# Designing a nanobody against an FeS cluster biogenesis domain-containing protein

The target is an FeS cluster biogenesis domain-containing protein from Eubacteriales.

Target sequence, possibly one domain of the protein: MNIKIEPTVFAELKDAMTKEGKTAARFYASGCGCKGPVFDISFDHVKEDDVVEEFEGTKFVYEKDFAAALKAPEIIKTENGFAVKRSACGC

Starting nanobody, numbered sequentially rather than by an antibody scheme: QVQLQESGGGLVQAGGSLRLSCAASGSISYIYSMTWYRQAPGKQREWVATMFSSGLTYYASSVEGRFTLSRDNAKNTVYLQMNSLKPEDTAVYYCNLESESGSYWGQGTQVTVSS

Predicted starting complex, target first:
């Protein structure tokens, strides 16, 4: 998995995770786009059966079943927190 | 190696129903997901629906509420129940299996919806 995140966004992510008392960032399936399921990010703890990937000292977790769908997620900051950048679709 | 065989396609009038099957055979490792795609002549292949191994299902907006995924694990088969069919659903339907050992595709089954 090739996580993409701007360094300033990553620093903000880590701070937010600590403030929420969480130890991992979780990719989860949040809905549907025109090209397939779409994913988002939340703060959580490592759970049994998670795939755990460390990126620059921070744990990112997801369900094993999502491995093929989560290839190179890009994490961005929005007005409402953090999100995974979605592909533009011509729907 | 894994072999996928689609079946259940055919000619149907608008408003009708069809049930597609995707049967997997061979040396099957851990399956991440099974996905239906479709391609009409002269168009790009489009995503239709995905079932993850956990049982979670997701549908393209153009088919949500009309198409339903199900599976029979004893037969290694995923089904696509297609109701309220429209002429724009006319396409060759392909199944895709994503697994630890790789990505596999069937040869497709034709669905034709007449008005």

All structures here are computed models, and every effect on binding is predicted from their interfaces rather than measured.

1. The first mutant edits the starting nanobody with Y30->E, and its predicted grip on the target loosens sharply. In CDR1, Y30 rests against the target's helical K64 and hydrogen-bonds to D65 beside it. With glutamate, the complex cannot be modelled reliably. A likely reason is that the edit removes a ring and a hydrogen-bond donor while bringing negative charge up to an aspartate.

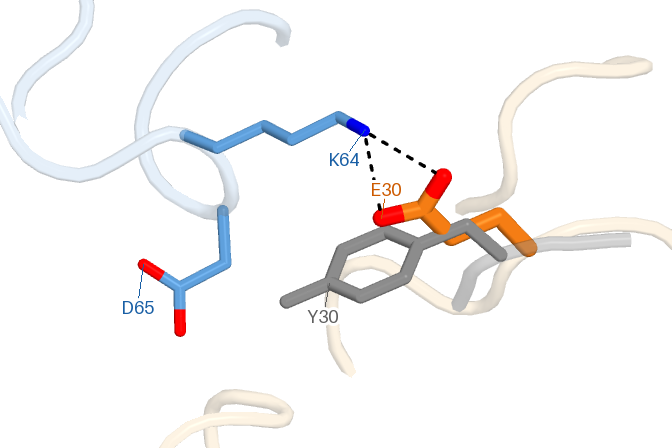
Y30->E beside target K64 and D65, with the old side chain gray, the new one orange and target residues blue. Here and below, any dashes link polar atoms that lie close in one sampled model; the text follows the consensus of the predictions, so the two can differ.

2. With F52->I/E100->D included, the binder is expected to fall far short of the parent sequence. F52, in CDR2, bridges the target's strand residue P37 and helix residues D65 and F66, while E100, in CDR3, forms a salt bridge with target K64. No dependable arrangement emerges for the mutant. Losing the ring or shortening the acid could each hurt, and this pair cannot tell us which does.

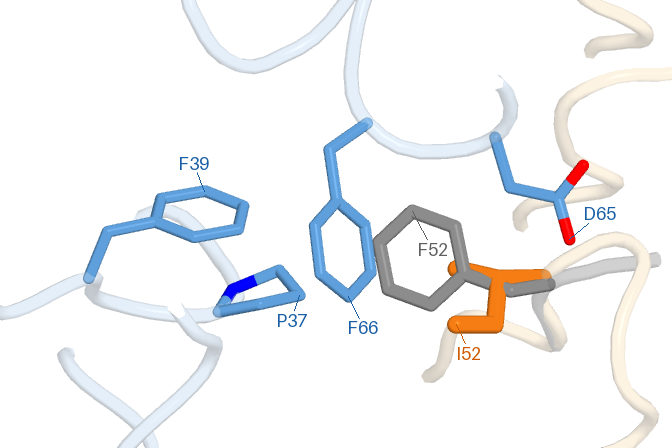
F52->I on the parent's pose, with target P37, F39, D65 and F66.

3. Once S53->G is adopted, the binder is predicted to hold the target more tightly. This CDR2 position only grazes target D65, before and after, but binder Y30 now lies against D65 as well as hydrogen-bonding to it. Glycine allows backbone angles that serine disfavors, which may help the loops settle. This mutant becomes the parent sequence.

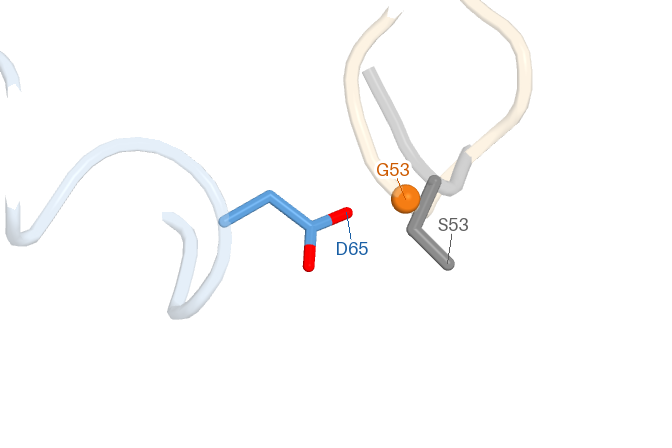
S53->G next to target D65.

4. The modelled grip of the S54->T mutant loosens. Serine and threonine at this CDR2 position both make a backbone hydrogen bond to target D65, and binder G53 even gains one, so the contacts do not explain the decline. Possibly the branched side chain fits the loop less comfortably.

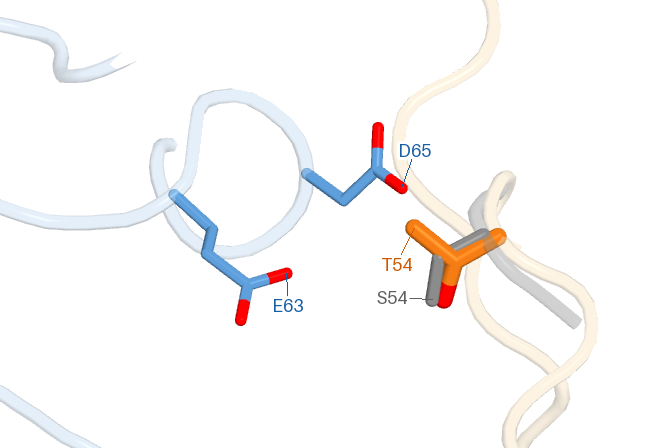
S54->T with target E63 and D65.

5. With S54->N, the binder is expected to outbind the parent sequence. Asparagine keeps the backbone hydrogen bond to target D65, nestles against that residue, and adds a hydrogen bond to E63 in the adjoining target loop. Binder L56 also meets target F66, and binder Y58 reaches target G31. The amide extends farther than the hydroxyl of serine or threonine, which plausibly suits this acidic patch. The parent sequence now carries S53->G/S54->N.

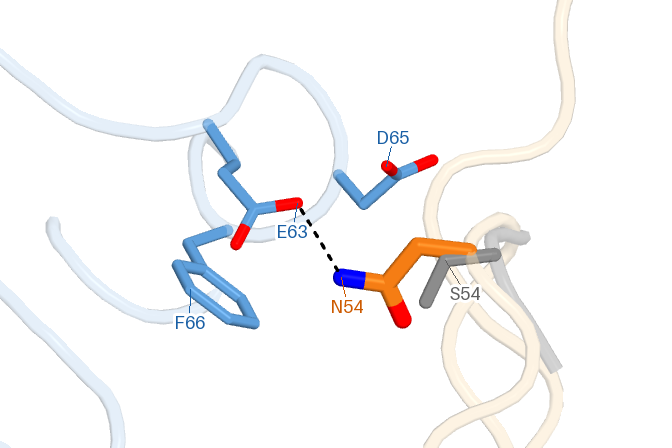
S54->N among target E63, D65 and F66.

6. Once S33->D is made, the binder is predicted to bind far more loosely. S33, in CDR1, has no consistent contact with the target, and the mutant yields no trustworthy model of the complex. No lost contact accounts for this, though an added charge near the interface may be hard to accommodate in this parent sequence.

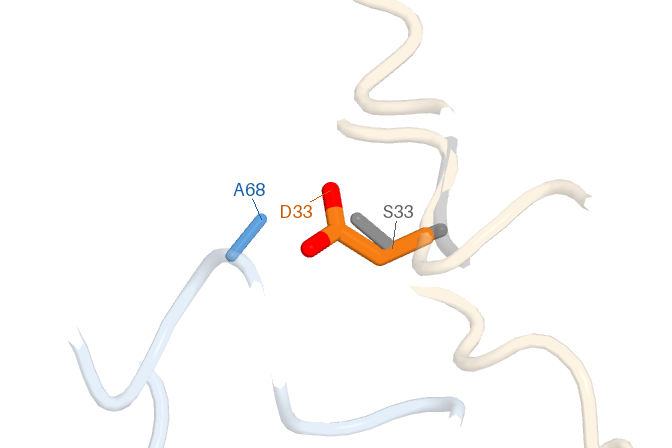
S33->D on the parent's pose, near target A68.

7. The computed grip of the Y32->H mutant loosens. The binder's CDR1 tyrosine lies along the target helix at K64, D65 and A67, and histidine keeps K64 and D65 but gives up A67. Farther off, binder L56 leaves target F66, and the salt bridge from binder E100 to target K64 disappears. The smaller ring seems to support the helix, and the contacts around it, less well.

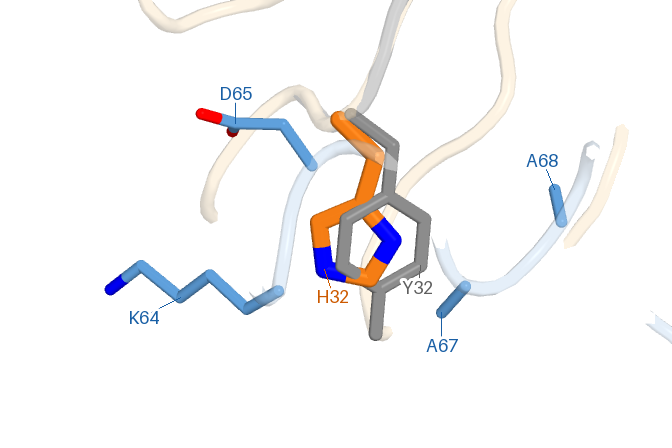
Y32->H along target K64, D65, A67 and A68.

8. With I31->W/F52->N, the binder is expected to underperform the parent sequence badly. I31, in CDR1, merely brushes target D65, whereas F52 now covers target P37, D65, F66 and A69. The mutant's placement is too uncertain to interpret. A small polar amide looks ill suited to that largely nonpolar patch, but the bulky tryptophan may share the blame.

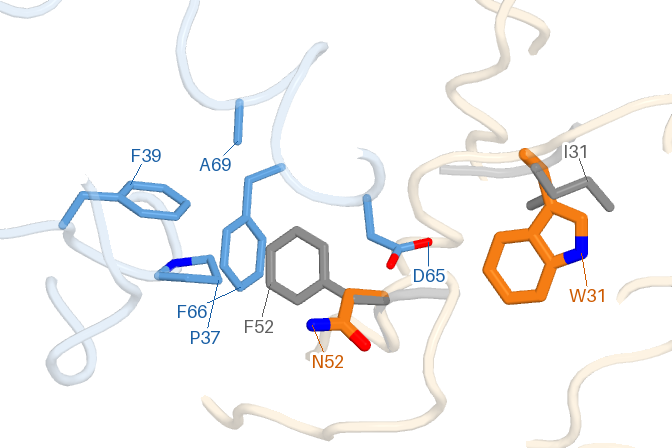
I31->W/F52->N on the parent's pose, with target P37, F39, D65, F66 and A69.

9. With Y30->W in place, the binder is predicted to bind about as before. Tryptophan preserves the contact with target K64 and the hydrogen bond to D65, although it and binder N54 lie less snugly against D65. Binder Y32 picks up target A68. Like tyrosine, tryptophan combines an aromatic surface with a donor, which probably explains the even trade. The parent sequence keeps Y30.

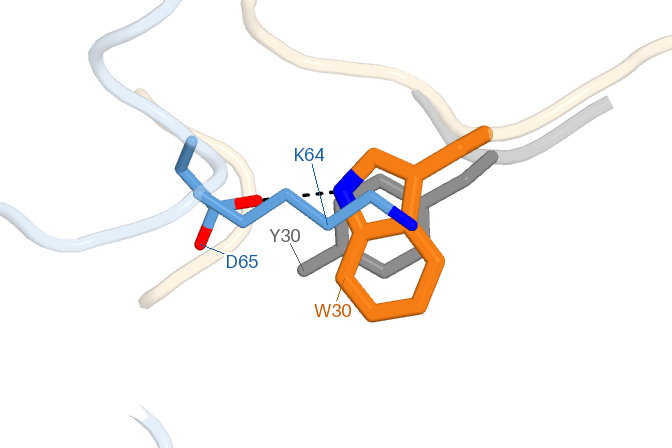
Y30->W beside target K64 and D65.

10. The predicted grip of the Y59->Q mutant neither tightens nor loosens. Either side chain at this CDR2 position only skims target C32, so there appears to be little to lose or gain. The edit is not carried forward.

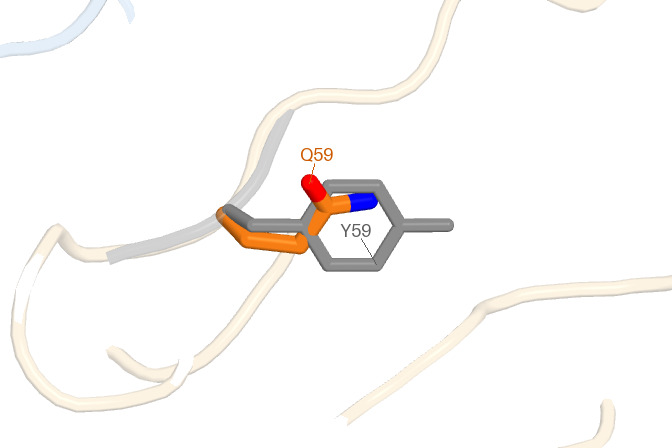
Y59->Q, with no target residue near enough to be drawn.

11. With S33->D/M34->R, the binder is expected to outbind the parent sequence. Neither original CDR1 residue touches the target consistently. R34 still does not, and D33 only grazes target D65, A68 and A69, but binder Y32 gains target A68 and binder F52 gains target F39. Compare mutant 6, where S33->D alone fares far worse on the same parent sequence. Arginine may offset the aspartate's charge or reshape the loop, but M34->R is never tried alone, so we cannot tell whether D33 helps. Both edits join the parent sequence.

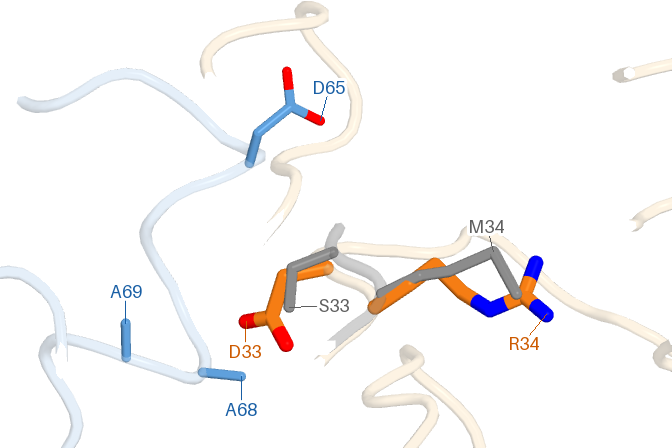
S33->D/M34->R near target D65, A68 and A69.

12. Once Y30->F is introduced, the binder is predicted to bind much more loosely. The modelled binder sits differently on the target, and F30 keeps none of the tyrosine's hold on target K64 and D65. Only a hydroxyl has been removed. Since tryptophan is tolerated here, we can infer that the ring needs a donor for D65.

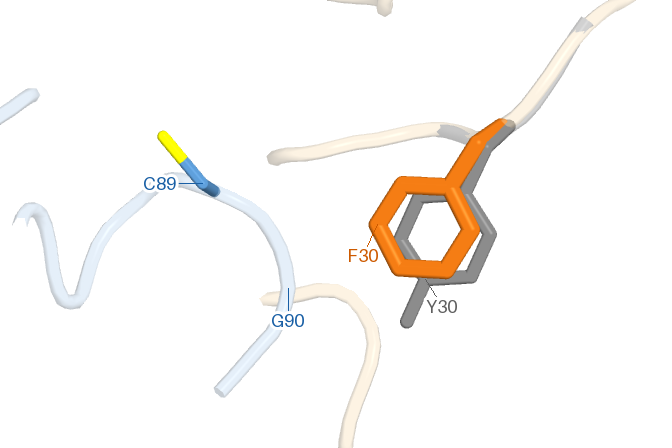
Y30->F with the parent binder overlaid on the mutant's pose, near target C89 and G90.

13. The modelled grip of the Y30->K mutant loosens greatly. The tyrosine's contacts with target K64 and D65 give way to a complex that cannot be placed with confidence. Lysine could donate a hydrogen bond to D65, but it is flexible, has no ring and brings positive charge close to K64. A donor alone is apparently not enough.

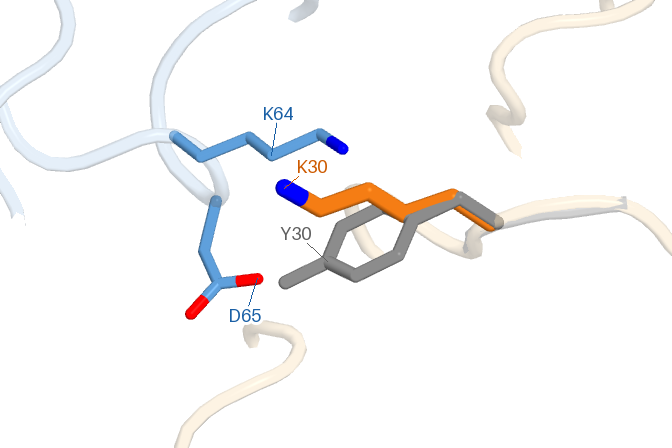
Y30->K on the parent's pose, beside target K64 and D65.

14. With Y32->M/T50->I, the binder is expected to underperform the parent sequence. Methionine retains target D65, A67 and A68 but loses K64, which binder E100 now lies against. In CDR2, isoleucine touches target P37 just as threonine does. As with histidine, incomplete coverage of the helix from position 32 is a plausible cause, although the two edits cannot be separated.

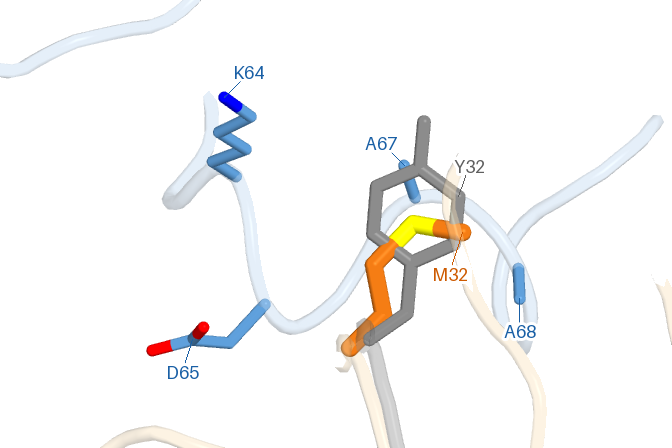
Y32->M along target K64, D65, A67 and A68.

15. Once L56->E/Y58->M is made, the binder is predicted to bind far more loosely. In the parent's CDR2, L56 leans on target F66, and Y58 spreads across the strand residues A29, G31, C32 and P37. The mutant docks differently: E56 finds no lasting partner, M58 keeps only P37, and the binder's framework W47 loses target C32. Either a charge facing phenylalanine or the loss of a broad ring could be responsible.

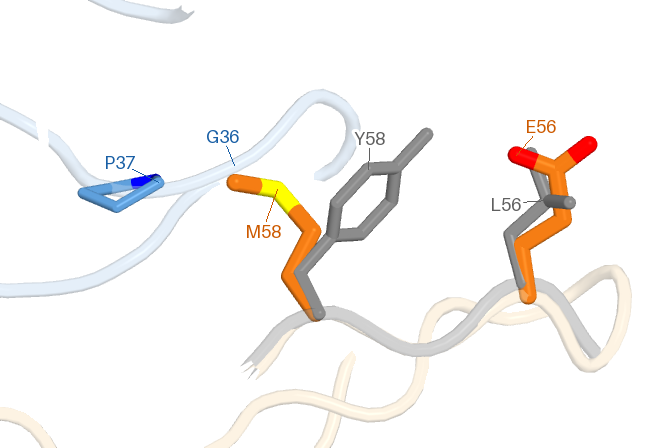
L56->E/Y58->M with the parent binder overlaid on the mutant's pose, near target G36 and P37.

16. The computed grip of the Y58->I/Y59->W mutant loosens markedly. The binder is again repositioned, neither new residue stays in contact with the target, and binder W47 again loses target C32. Position 59 accepts glutamine, so suspicion falls on losing Y58, whose flat ring should suit the small strand residues. A large tryptophan at 59 could still be disruptive in its own right.

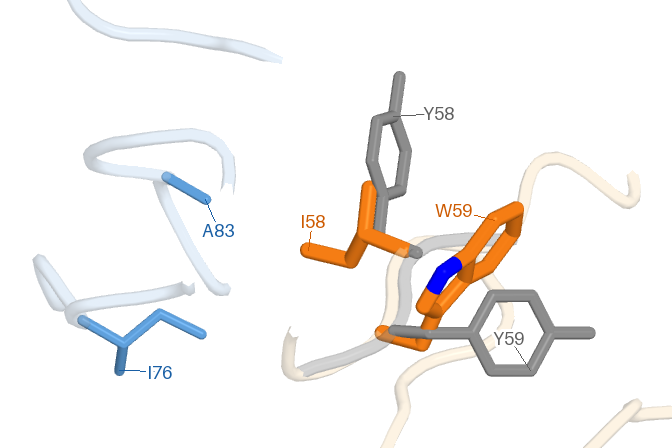
Y58->I/Y59->W with the parent binder overlaid on the mutant's pose, near target I76 and A83.

17. With Y30->M/L56->V, the binder is expected to trail the parent sequence by a wide margin, and no reliable complex is obtained. Methionine lacks the ring and donor that Y30 presents to target K64 and D65, and valine may be too short to replace L56 against target F66. The result fits the other edits at position 30 without isolating either change.

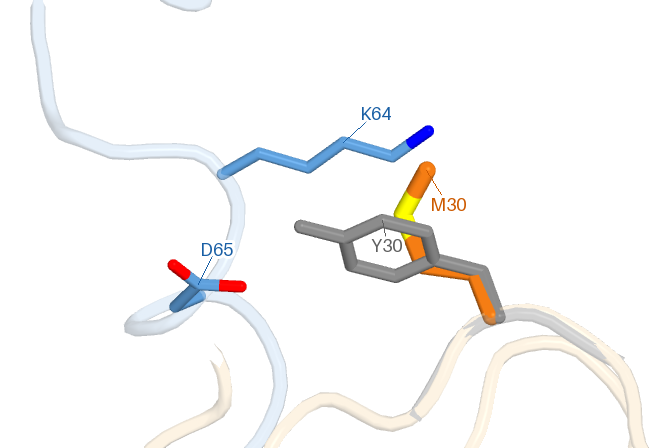
Y30->M on the parent's pose, beside target K64 and D65.

18. Once F52->Y is introduced, the binder is predicted to bind much more loosely. The parent's F52 is surrounded by target P37, F39, D65, F66 and A69, and with tyrosine the model finds no convincing fit. The added hydroxyl may lack room or a partner in this mostly hydrophobic site. Note the contrast with position 30, where removing that same group is costly.

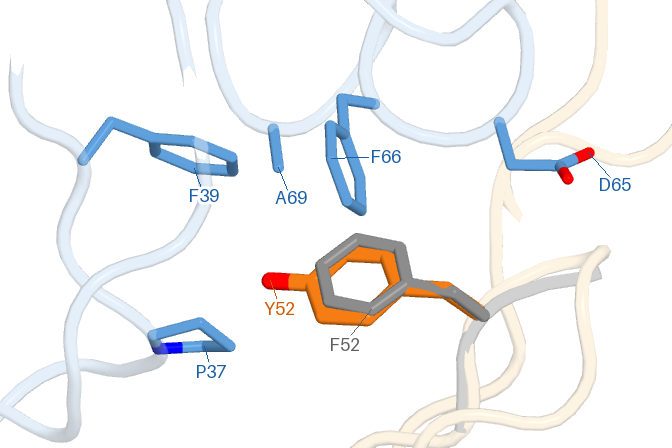
F52->Y on the parent's pose, among target P37, F39, D65, F66 and A69.

19. The predicted grip of the F52->L mutant loosens severely, and the binder's position again cannot be established. Leucine is hydrophobic, but it is smaller and lacks the flat face that phenylalanine offers target P37, F39 and F66. Taken with the tyrosine result, this suggests that the site selects for shape as well as nonpolar character.

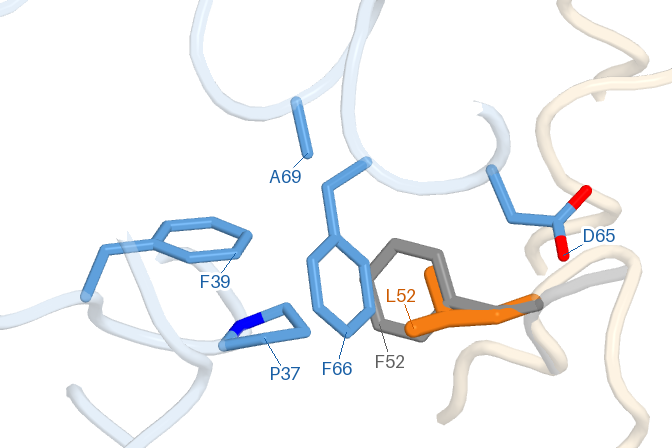
F52->L on the parent's pose, among target P37, F39, D65, F66 and A69.

The best design overall is mutant 11, which carries S33->D/M34->R/S53->G/S54->N. It is predicted to bind far better than the starting nanobody, and its interface is modelled with confidence.

Final sequence: QVQLQESGGGLVQAGGSLRLSCAASGSISYIYDRTWYRQAPGKQREWVATMFGNGLTYYASSVEGRFTLSRDNAKNTVYLQMNSLKPEDTAVYYCNLESESGSYWGQGTQVTVSS

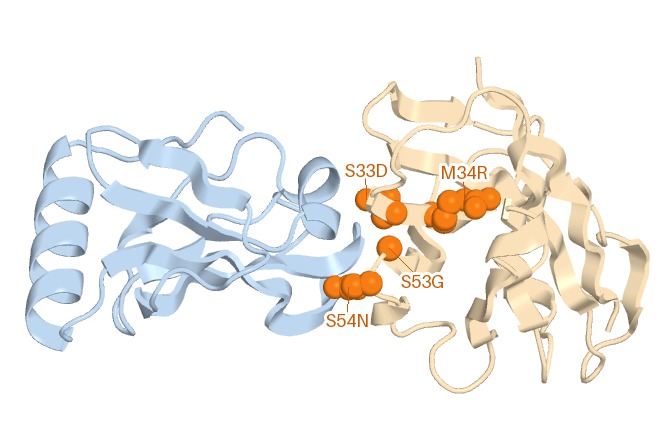
The whole final complex, with the target pale blue, the binder pale orange and the side chains that differ from the start as orange spheres.

For this target, the predictions favor a binder that covers the helix from K64 to A69 and the neighboring strands with aromatic side chains. Along the helix, binder position 30 needs a ring that can donate a hydrogen bond to target D65, either tyrosine or tryptophan, and position 32 does best as tyrosine. Between helix and strands, position 52 favors phenylalanine. Over the strands, the models support keeping Y58, though it is only changed in pairs, along with W47 and T50. Binder L56 against target F66, E98 against A68 and E100 paired with K64 complete the interface, but none is tested alone.

The predicted gains come from around this aromatic core: glycine at binder position 53, asparagine at 54 reaching target E63, and D33 together with R34. The models argue against D33 without R34, threonine at 54, histidine at 32, a side chain at 30 that lacks either ring or donor, and even conservative replacements for F52.